# Substitutions in a minibinder against an Smr domain-containing protein

The target was an Smr domain-containing protein from Betaproteobacteria.

Target sequence: MTSAFECPECGNPRPMVGSCPYCNSNLLPLLHEDTAVFNLKQGSPTVEEAVDRLTHYLRRASEVGIKAIILIHGYGSSGEGGRIKSGVHQALENNYFSDRVDEYYFGEQVAFGGEAYHRLLRRRPSLKSHLKHFKEGNAGMTVLLLGNESRIA

Starting binder sequence: MLEEEREKFFILLAIKVYKKAFVEVFGNPTPEEFIQTPLSDESMEKIVKLFAKTLEISEEDARIIVEALLKIFREGDEDAEEVLKRVLEREFQ

Structure prediction before any mutation:
């Protein structure tokens, strides 16, 4: 099982160095990647623990110039995903993270092909390499756009 | 599966911190310069100190991570990737 780096241009698996074998991009994985994917439900945290982890990781991501975060939190009534989703959405709606997050998009709002989806991609074209998260409307994820570009060189 | 997503986040963070430290020491690189620049003992020590400060980890662990990143950049070394994943997972718990 090989760890697969993902092409920042097309999202397909590729080696860390050299050109992408699928799209010939010269963008190197992770060096040119500016979107992080973060799983908030790992370890079965409480809502408070998940929000604390998000706060911590938002700080770290902002400090190193990551421009967008795809949060994986889950959904539904079957357990922790629904509570984590609700807690994160409530924190976002109450402007809890407004010092670092310029915009957020709930997964239901950014289904492939919709108006919000197109607006999101105009704001952050690099999200095109993460389309797998958008293709069928993903109620278990939320997209955060970080607004610290003037602080990050 | 879930483990892989967490490992990818930590690896991305490590590369971004390394780039930040590299820029402090050498200035803004081309992609080739970033991947291929050899580090003298002196530059390694500067980068390790900045890396450790940024991630709030020991210089010993920072050196292990930086050395693993350099092996991955130069050789695509799968063993170095595993070392990197283990250290980052431990330090970010």
């Amino acid at each position: 099982m090989t760890s697969a780096f993902e092409c920042p241009e097309c999202g397909n698996p590729r080696p860390m160095v050299g050109s992408c074998p699928y799209c010939n991009s010269n963008l190197l994985p992770l060096l040119h990647e500016d979107t992080a994917v973060f799983n908030l439900k790992q370890g079965s945290p409480t809502v408070e623990e998940a929000v604390d982890r998000l706060t911590h990781y938002l700080r770290r991501a902002s400090e190193v110039g990551i421009k967008a975060i795809i949060l994986i939190h889950g959904y539904g009534s079957s357990g922790e995903g629904g509570r984590i989703k609700s807690g994160v959405h409530q924190a976002l709606e109450n402007n809890y993270f407004s010092d670092r997050v310029d915009e957020y998009y709930f997964g239901e709002q950014v289904a492939f092909g919709g108006e919000a989806y197109h607006r999101l991609l105009r704001r952050r074209p690099s999200l095109k390499s993460h389309l797998k998260h958008f293709k069928e409307g993903n109620a278990g994820m939320t997209v955060l756009l970080l607004g610290n570009e003037s602080r990050i060189a | 599966m879930l483990e892989e997503e967490r490992e990818k986040f930590f690896i991305l963070l490590a590369i971004k911190v390394y780039k930040k430290a590299f820029v402090e020491v050498f200035g803004n690189p081309t992609p080739e310069e970033f991947i291929q620049t050899p580090l003298s003992d002196e530059s390694m020590e500067k980068i390790v100190k900045l890396f450790a400060k940024t991630l709030e980890i020991s210089e010993e662990d920072a050196r292990i991570i930086v050395e693993a990143l350099l092996k991955i950049f130069r050789e695509g070394d799968e063993d170095a990737e595993e070392v990197l994943k283990r250290v980052l997972e431990r330090e970010f718990q």

All structures and outcomes were computed predictions, and none was measured in an assay.

## P31I

When P31I was assessed, the binder was predicted to perform like its parent, the starting design. In helix 2, proline had rested against target H32, whereas isoleucine only grazed target L28, L31 and H32. The extra hydrophobic surface apparently found little to bury, and the parent was kept.

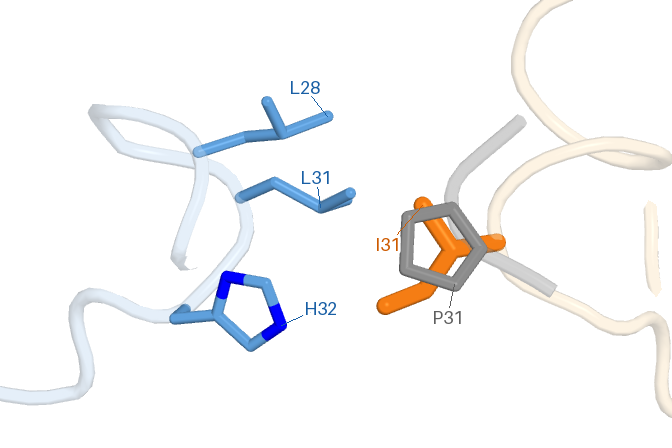
P31I beside target L28, L31 and H32, with the old side chain gray, the new one orange and target residues blue. Each close-up shows one of several predicted models, with close polar atoms joined by dashes; the discussion ignores those that don't recur across predictions.

## L12E and K16R

L12E with K16R was expected to weaken binding greatly. In the parent's helix 1, L12 lay against target L30, E33, A36 and I66, while K16 hydrogen-bonded to the backbone of target L31 and E33. The variant could not be placed reliably. Burying a carboxylate in a largely nonpolar site was a plausible cause, although neither substitution was tested alone.

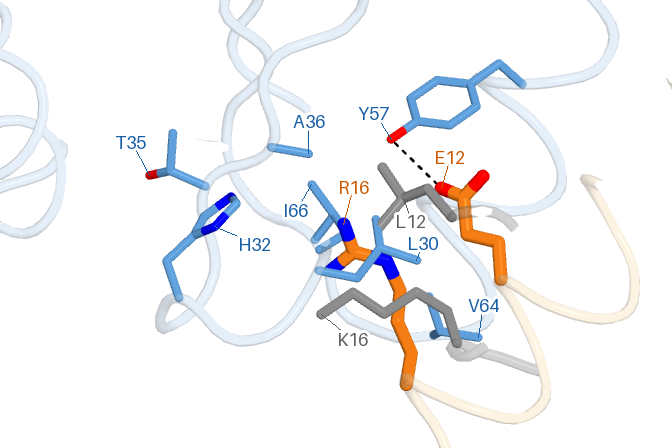
L12E and K16R with target L30, A36, V64 and I66.

## E7L and K19Q

The E7L/K19Q variant was judged far better in predicted binding and became the parent. Position 7, in helix 1, made no lasting target contact with either side chain. K19 had leaned on target L31, whereas the glutamine amide hydrogen-bonded to that residue's backbone. Binder E3 and R6 also gained hydrogen bonds to target N39.

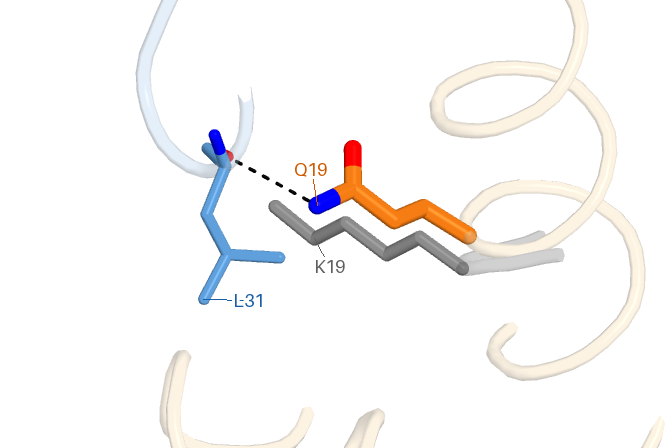
K19Q beside target L31.

## F73R

Upon F73R, the complex was predicted to form far less readily. The phenylalanine in helix 4 had covered target M16, V17 and L28, but arginine found no stable partner. This hydrophobic patch appeared to need a nonpolar side chain, and F73 was retained.

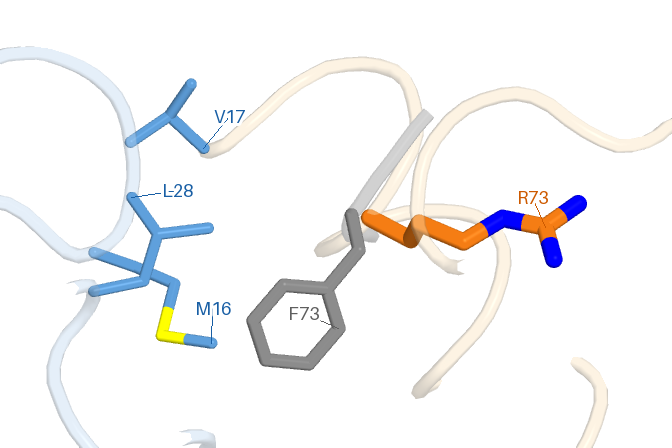
F73R with target M16, V17 and L28.

## Q19K

The computed effect of the reversion Q19K on binding was unfavorable. Lysine again lay against target L31, without the backbone hydrogen bond. Because binder L7 remained in place, the comparison showed that glutamine had an advantage of its own over lysine, and Q19 stayed.

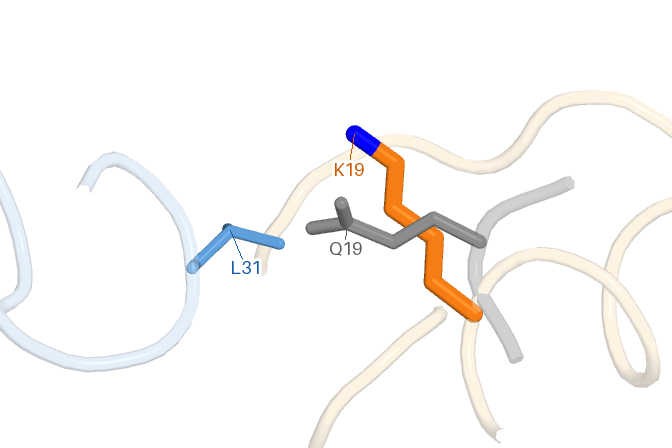
Q19K beside target L31.

## L12H and K16V

With L12H and K16V, the binder was predicted to underperform the parent. Histidine kept leucine's neighbors, reached target I66 and hydrogen-bonded to the backbone of target E33. Valine still touched target V64 but could not replace lysine's bonds to the backbone of target L31 and E33. Either that loss or the greater polarity at position 12 could have been responsible.

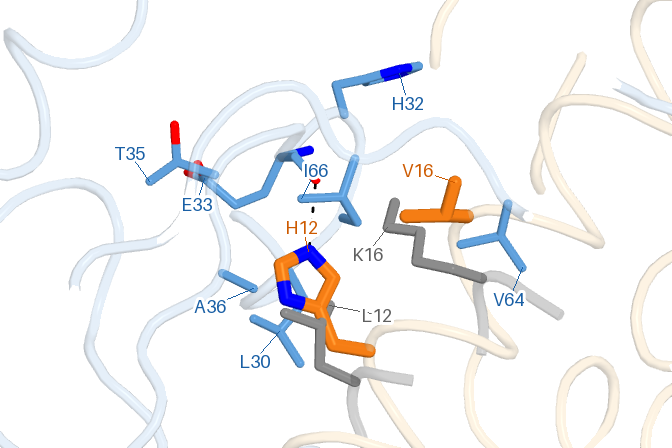
L12H and K16V with target L30, E33, A36, V64 and I66.

## R6N

R6N was expected to improve binding and was carried forward. Early in helix 1, arginine had placed its positive charge near target R53. Asparagine preserved the hydrogen bonds to target Q42 and the N39 backbone while fitting against F38, N39 and Q42. Relief of charge repulsion without loss of these contacts probably explained the gain.

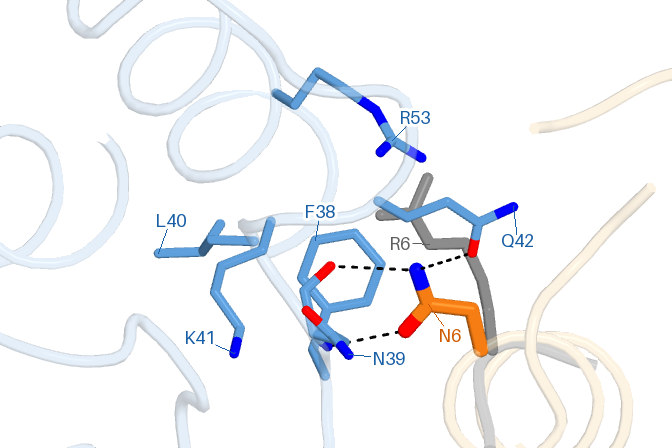
R6N with target F38, N39, Q42 and R53.

## K16R and R63K

The K16R/R63K variant was judged equivalent in predicted binding and was not adopted. R16 kept the bond to the backbone of target E33, lost that to L31 and formed a salt bridge with target D34. Binder position 63, in helix 4, had no persistent contact in either form. This tolerance of R16 suggested that L12E had been the damaging half of the earlier pair.

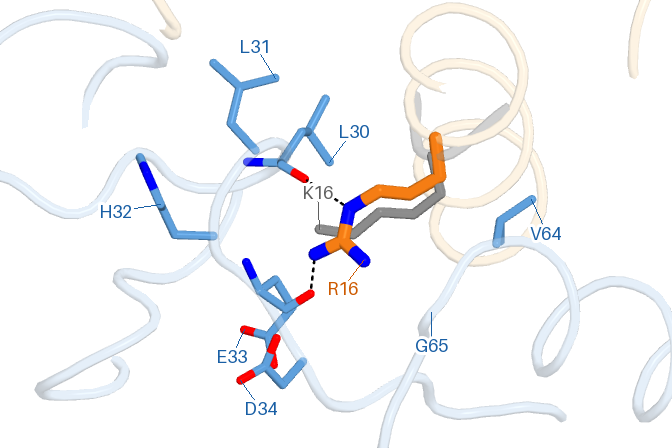
K16R with target L31, E33, D34 and V64.

## L2S and N6Y

Upon L2S and N6Y, the modelled complex formed about as readily, and the parent stood. Position 2, in the N-terminal loop, only brushed the target before and after. Tyrosine lay against target F38 and Q42 without asparagine's hydrogen bonds, so ring packing may have compensated while keeping position 6 uncharged.

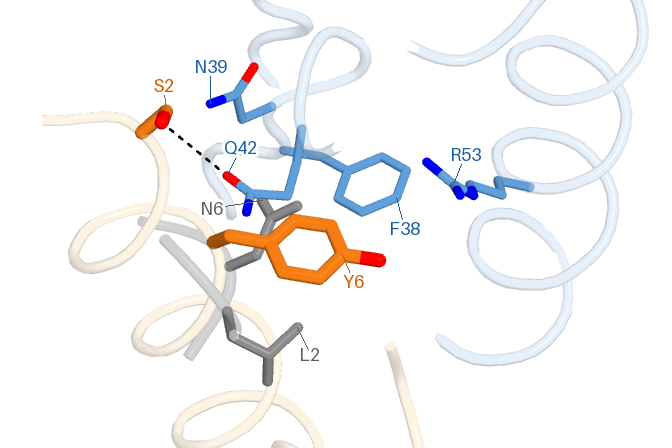
L2S and N6Y with target F38, N39, Q42 and R53.

## Q19I

Q19I had essentially no computed effect on binding and was not kept. Isoleucine only skimmed target L31, and both position 19 and binder K16 lost their bonds to its backbone. The glutamine hydrogen bond thus seemed dispensable, and the advantage over lysine may instead have reflected removal of a charge.

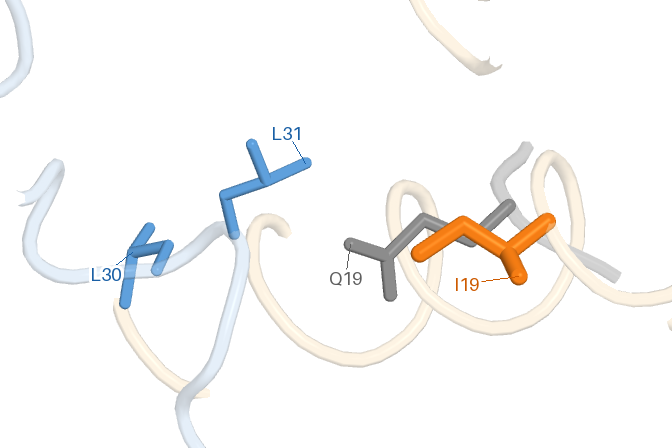
Q19I with target L30 and L31.

## L12I and V17F

The binder carrying L12I and V17F was predicted to fall far below the parent. Isoleucine met target L31 and E33, giving up leucine's contacts with L30, A36 and I66. Further along helix 1, phenylalanine pressed on target V64, which valine had scarcely reached, and the binder shifted. Altered branching at position 12 or added bulk at 17 may have spoiled the fit.

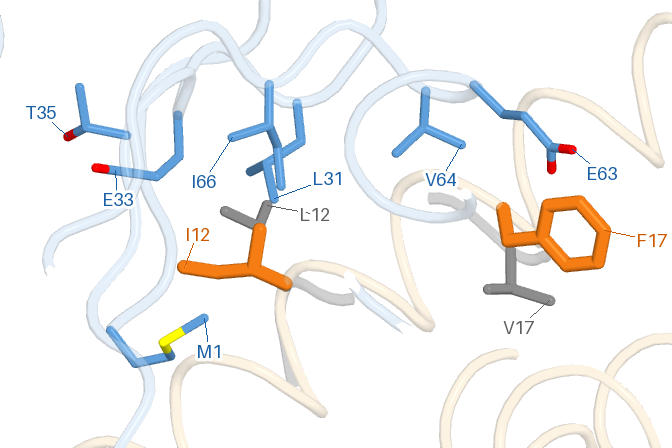
L12I and V17F near target L31, E33, V64 and I66, with the old binder laid onto the new pose.

## K20Y and E81R

K20Y with E81R was expected to leave binding much as it was, and neither was retained. In helix 1, tyrosine traded lysine's contacts with target V64 and the E63 backbone for packing against target I152. In helix 5, E81 had grazed target T2, whereas arginine rested on target M1. Both positions appeared permissive.

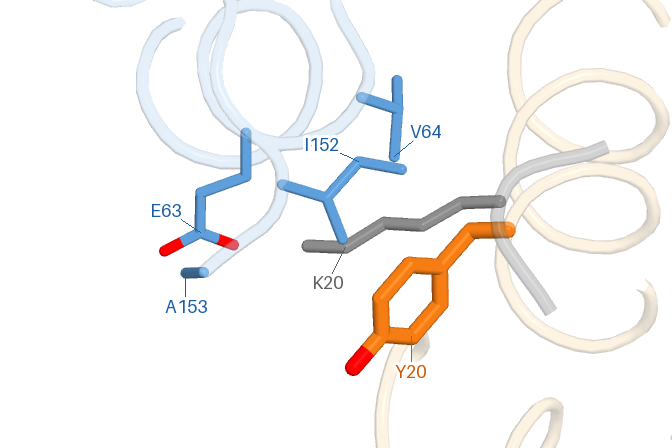
K20Y with target E63, V64 and I152.

## N6D and K20R

The N6D/K20R variant was judged worse than the parent in predicted binding. Aspartate held on to target Q42 but lost F38 and N39, while arginine kept target V64 but lost the bond to the E63 backbone. A negative charge near target R53 brought no evident benefit, though the two substitutions could not be separated.

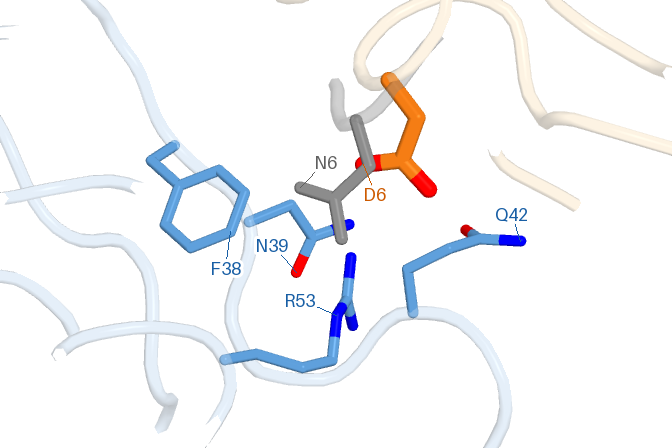
N6D with target F38, N39, Q42 and R53.

## E3W and F10P

Upon E3W and F10P, the complex was predicted to form less readily. In the N-terminal loop, E3 had bonded to target N39 and Q42, whereas tryptophan turned to target A4 and F5. Proline lost phenylalanine's packing against target F38 and Y57, and the binder moved. Lacking a backbone amide hydrogen, proline may also have disturbed helix 1.

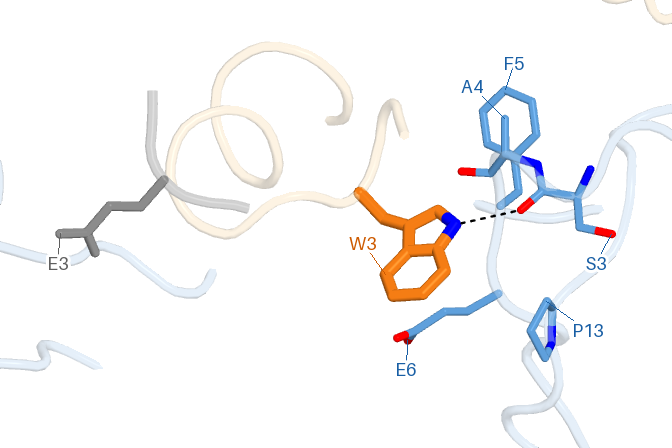
E3W near target A4 and F5, with the old binder laid onto the new pose.

## E81Y and Q93Y

The computed effect of E81Y with Q93Y was neutral, leaving the parent in place. Y81 spread over target F5, M16 and V17, where glutamate had only approached T2, but binder F73 lost target M16. One contact may simply have replaced another. The C-terminal position 93 remained marginal to the interface.

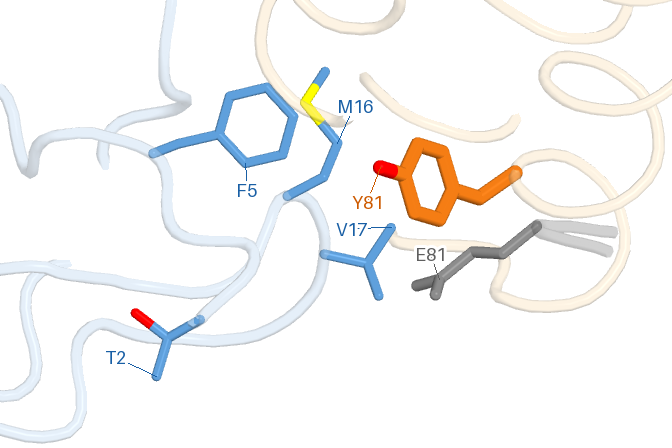
E81Y with target T2, F5, M16 and V17.

## F10M and P31D

With F10M and P31D, the binder was predicted to outperform the parent, and both were carried forward. Methionine retained target Y57 but released F38. Aspartate added a hydrogen bond to target H32, which proline had merely touched, and also reached target L31. That polar contact, absent with isoleucine, may have helped, but neither substitution was isolated.

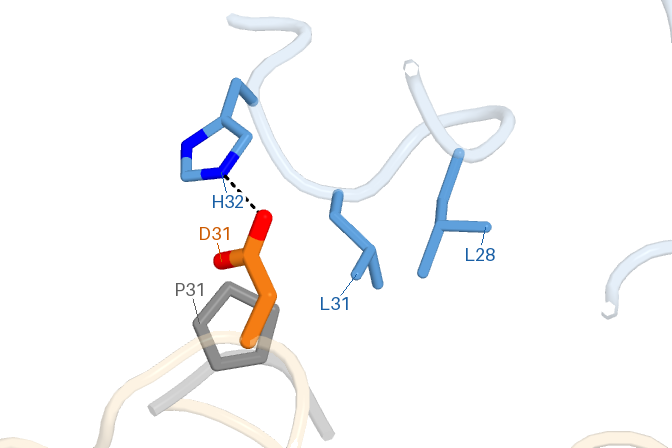
P31D with target L28, L31 and H32.

## K16I and Q19I

K16I with Q19I was expected to weaken binding sharply. I16 touched target V64 and I19 met target M16, but the hydrogen bonds from these positions to the backbone of target L31 and E33 were gone. Since Q19I alone had been tolerated in an earlier parent, the likelier cause was loss of K16, or of both donors together.

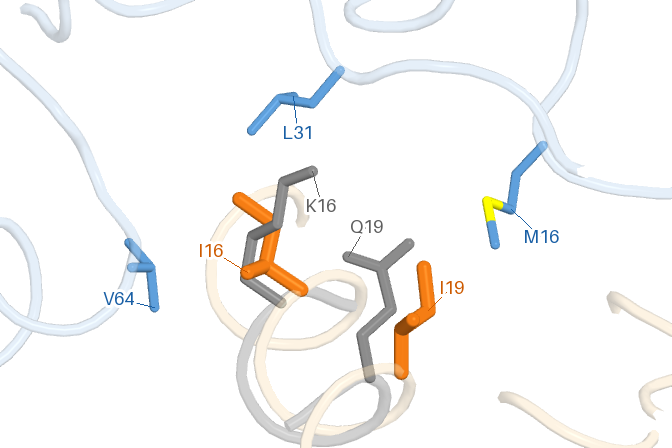
K16I and Q19I near target M16, L31 and V64, with the old binder laid onto the new pose.

## I15L and E81Y

The I15L/E81Y variant was judged comparable to the parent in predicted binding and was not adopted. In helix 1, leucine contacted target L30 as isoleucine had. Tyrosine exchanged glutamate's contact with target F5 for M16 and V17, while binder K8 lost its salt bridge to target E6. Aromatic packing from position 81 again brought no apparent net gain.

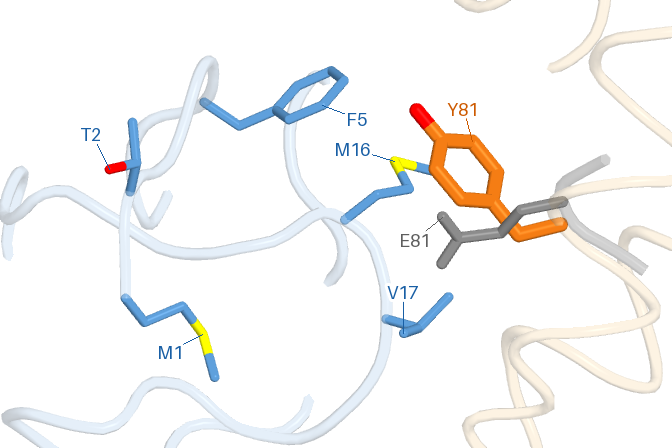
E81Y with target F5, M16 and V17.

## Final design and target preferences

The best design carried R6N, E7L, F10M, K19Q and P31D. It was predicted to bind far better than the starting design, with a confidently modelled interface.

Final binder sequence: MLEEENLKFMILLAIKVYQKAFVEVFGNPTDEEFIQTPLSDESMEKIVKLFAKTLEISEEDARIIVEALLKIFREGDEDAEEVLKRVLEREFQ

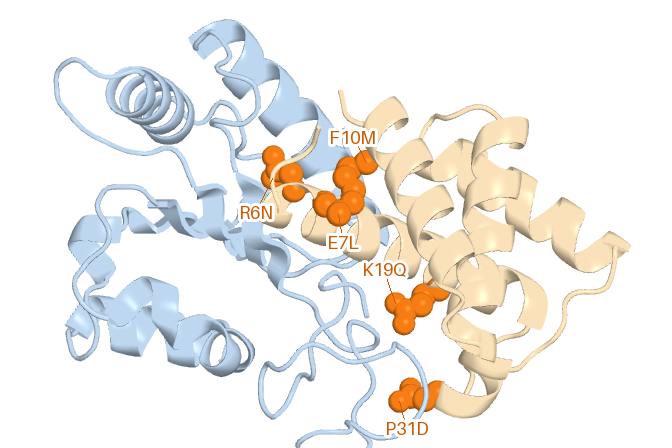
The final complex, with the target pale blue, the binder pale orange and side chains that differ from the start as orange spheres.

The predictions favored a binder whose helix 1 carried most of the interface, with leucine at position 12 against target L30 and A36, and nonpolar F9, M10 and L13 around target Y57. Phenylalanine at 73 supplied a separate hydrophobic contact at target M16. Around these, they favored a long hydrogen-bond donor, lysine or arginine, at 16 for the backbone of target E33, and uncharged residues at 6 (asparagine or tyrosine) and 19 (glutamine or isoleucine). Aspartate at 31, facing target H32, was favored together with M10.

Single substitutions argued against positive charge at binder positions 6, 19 and 73. Paired substitutions argued, less conclusively, against polar or β-branched residues at 12, valine or isoleucine at 16, added bulk at 17, aspartate at 6 and proline within helix 1.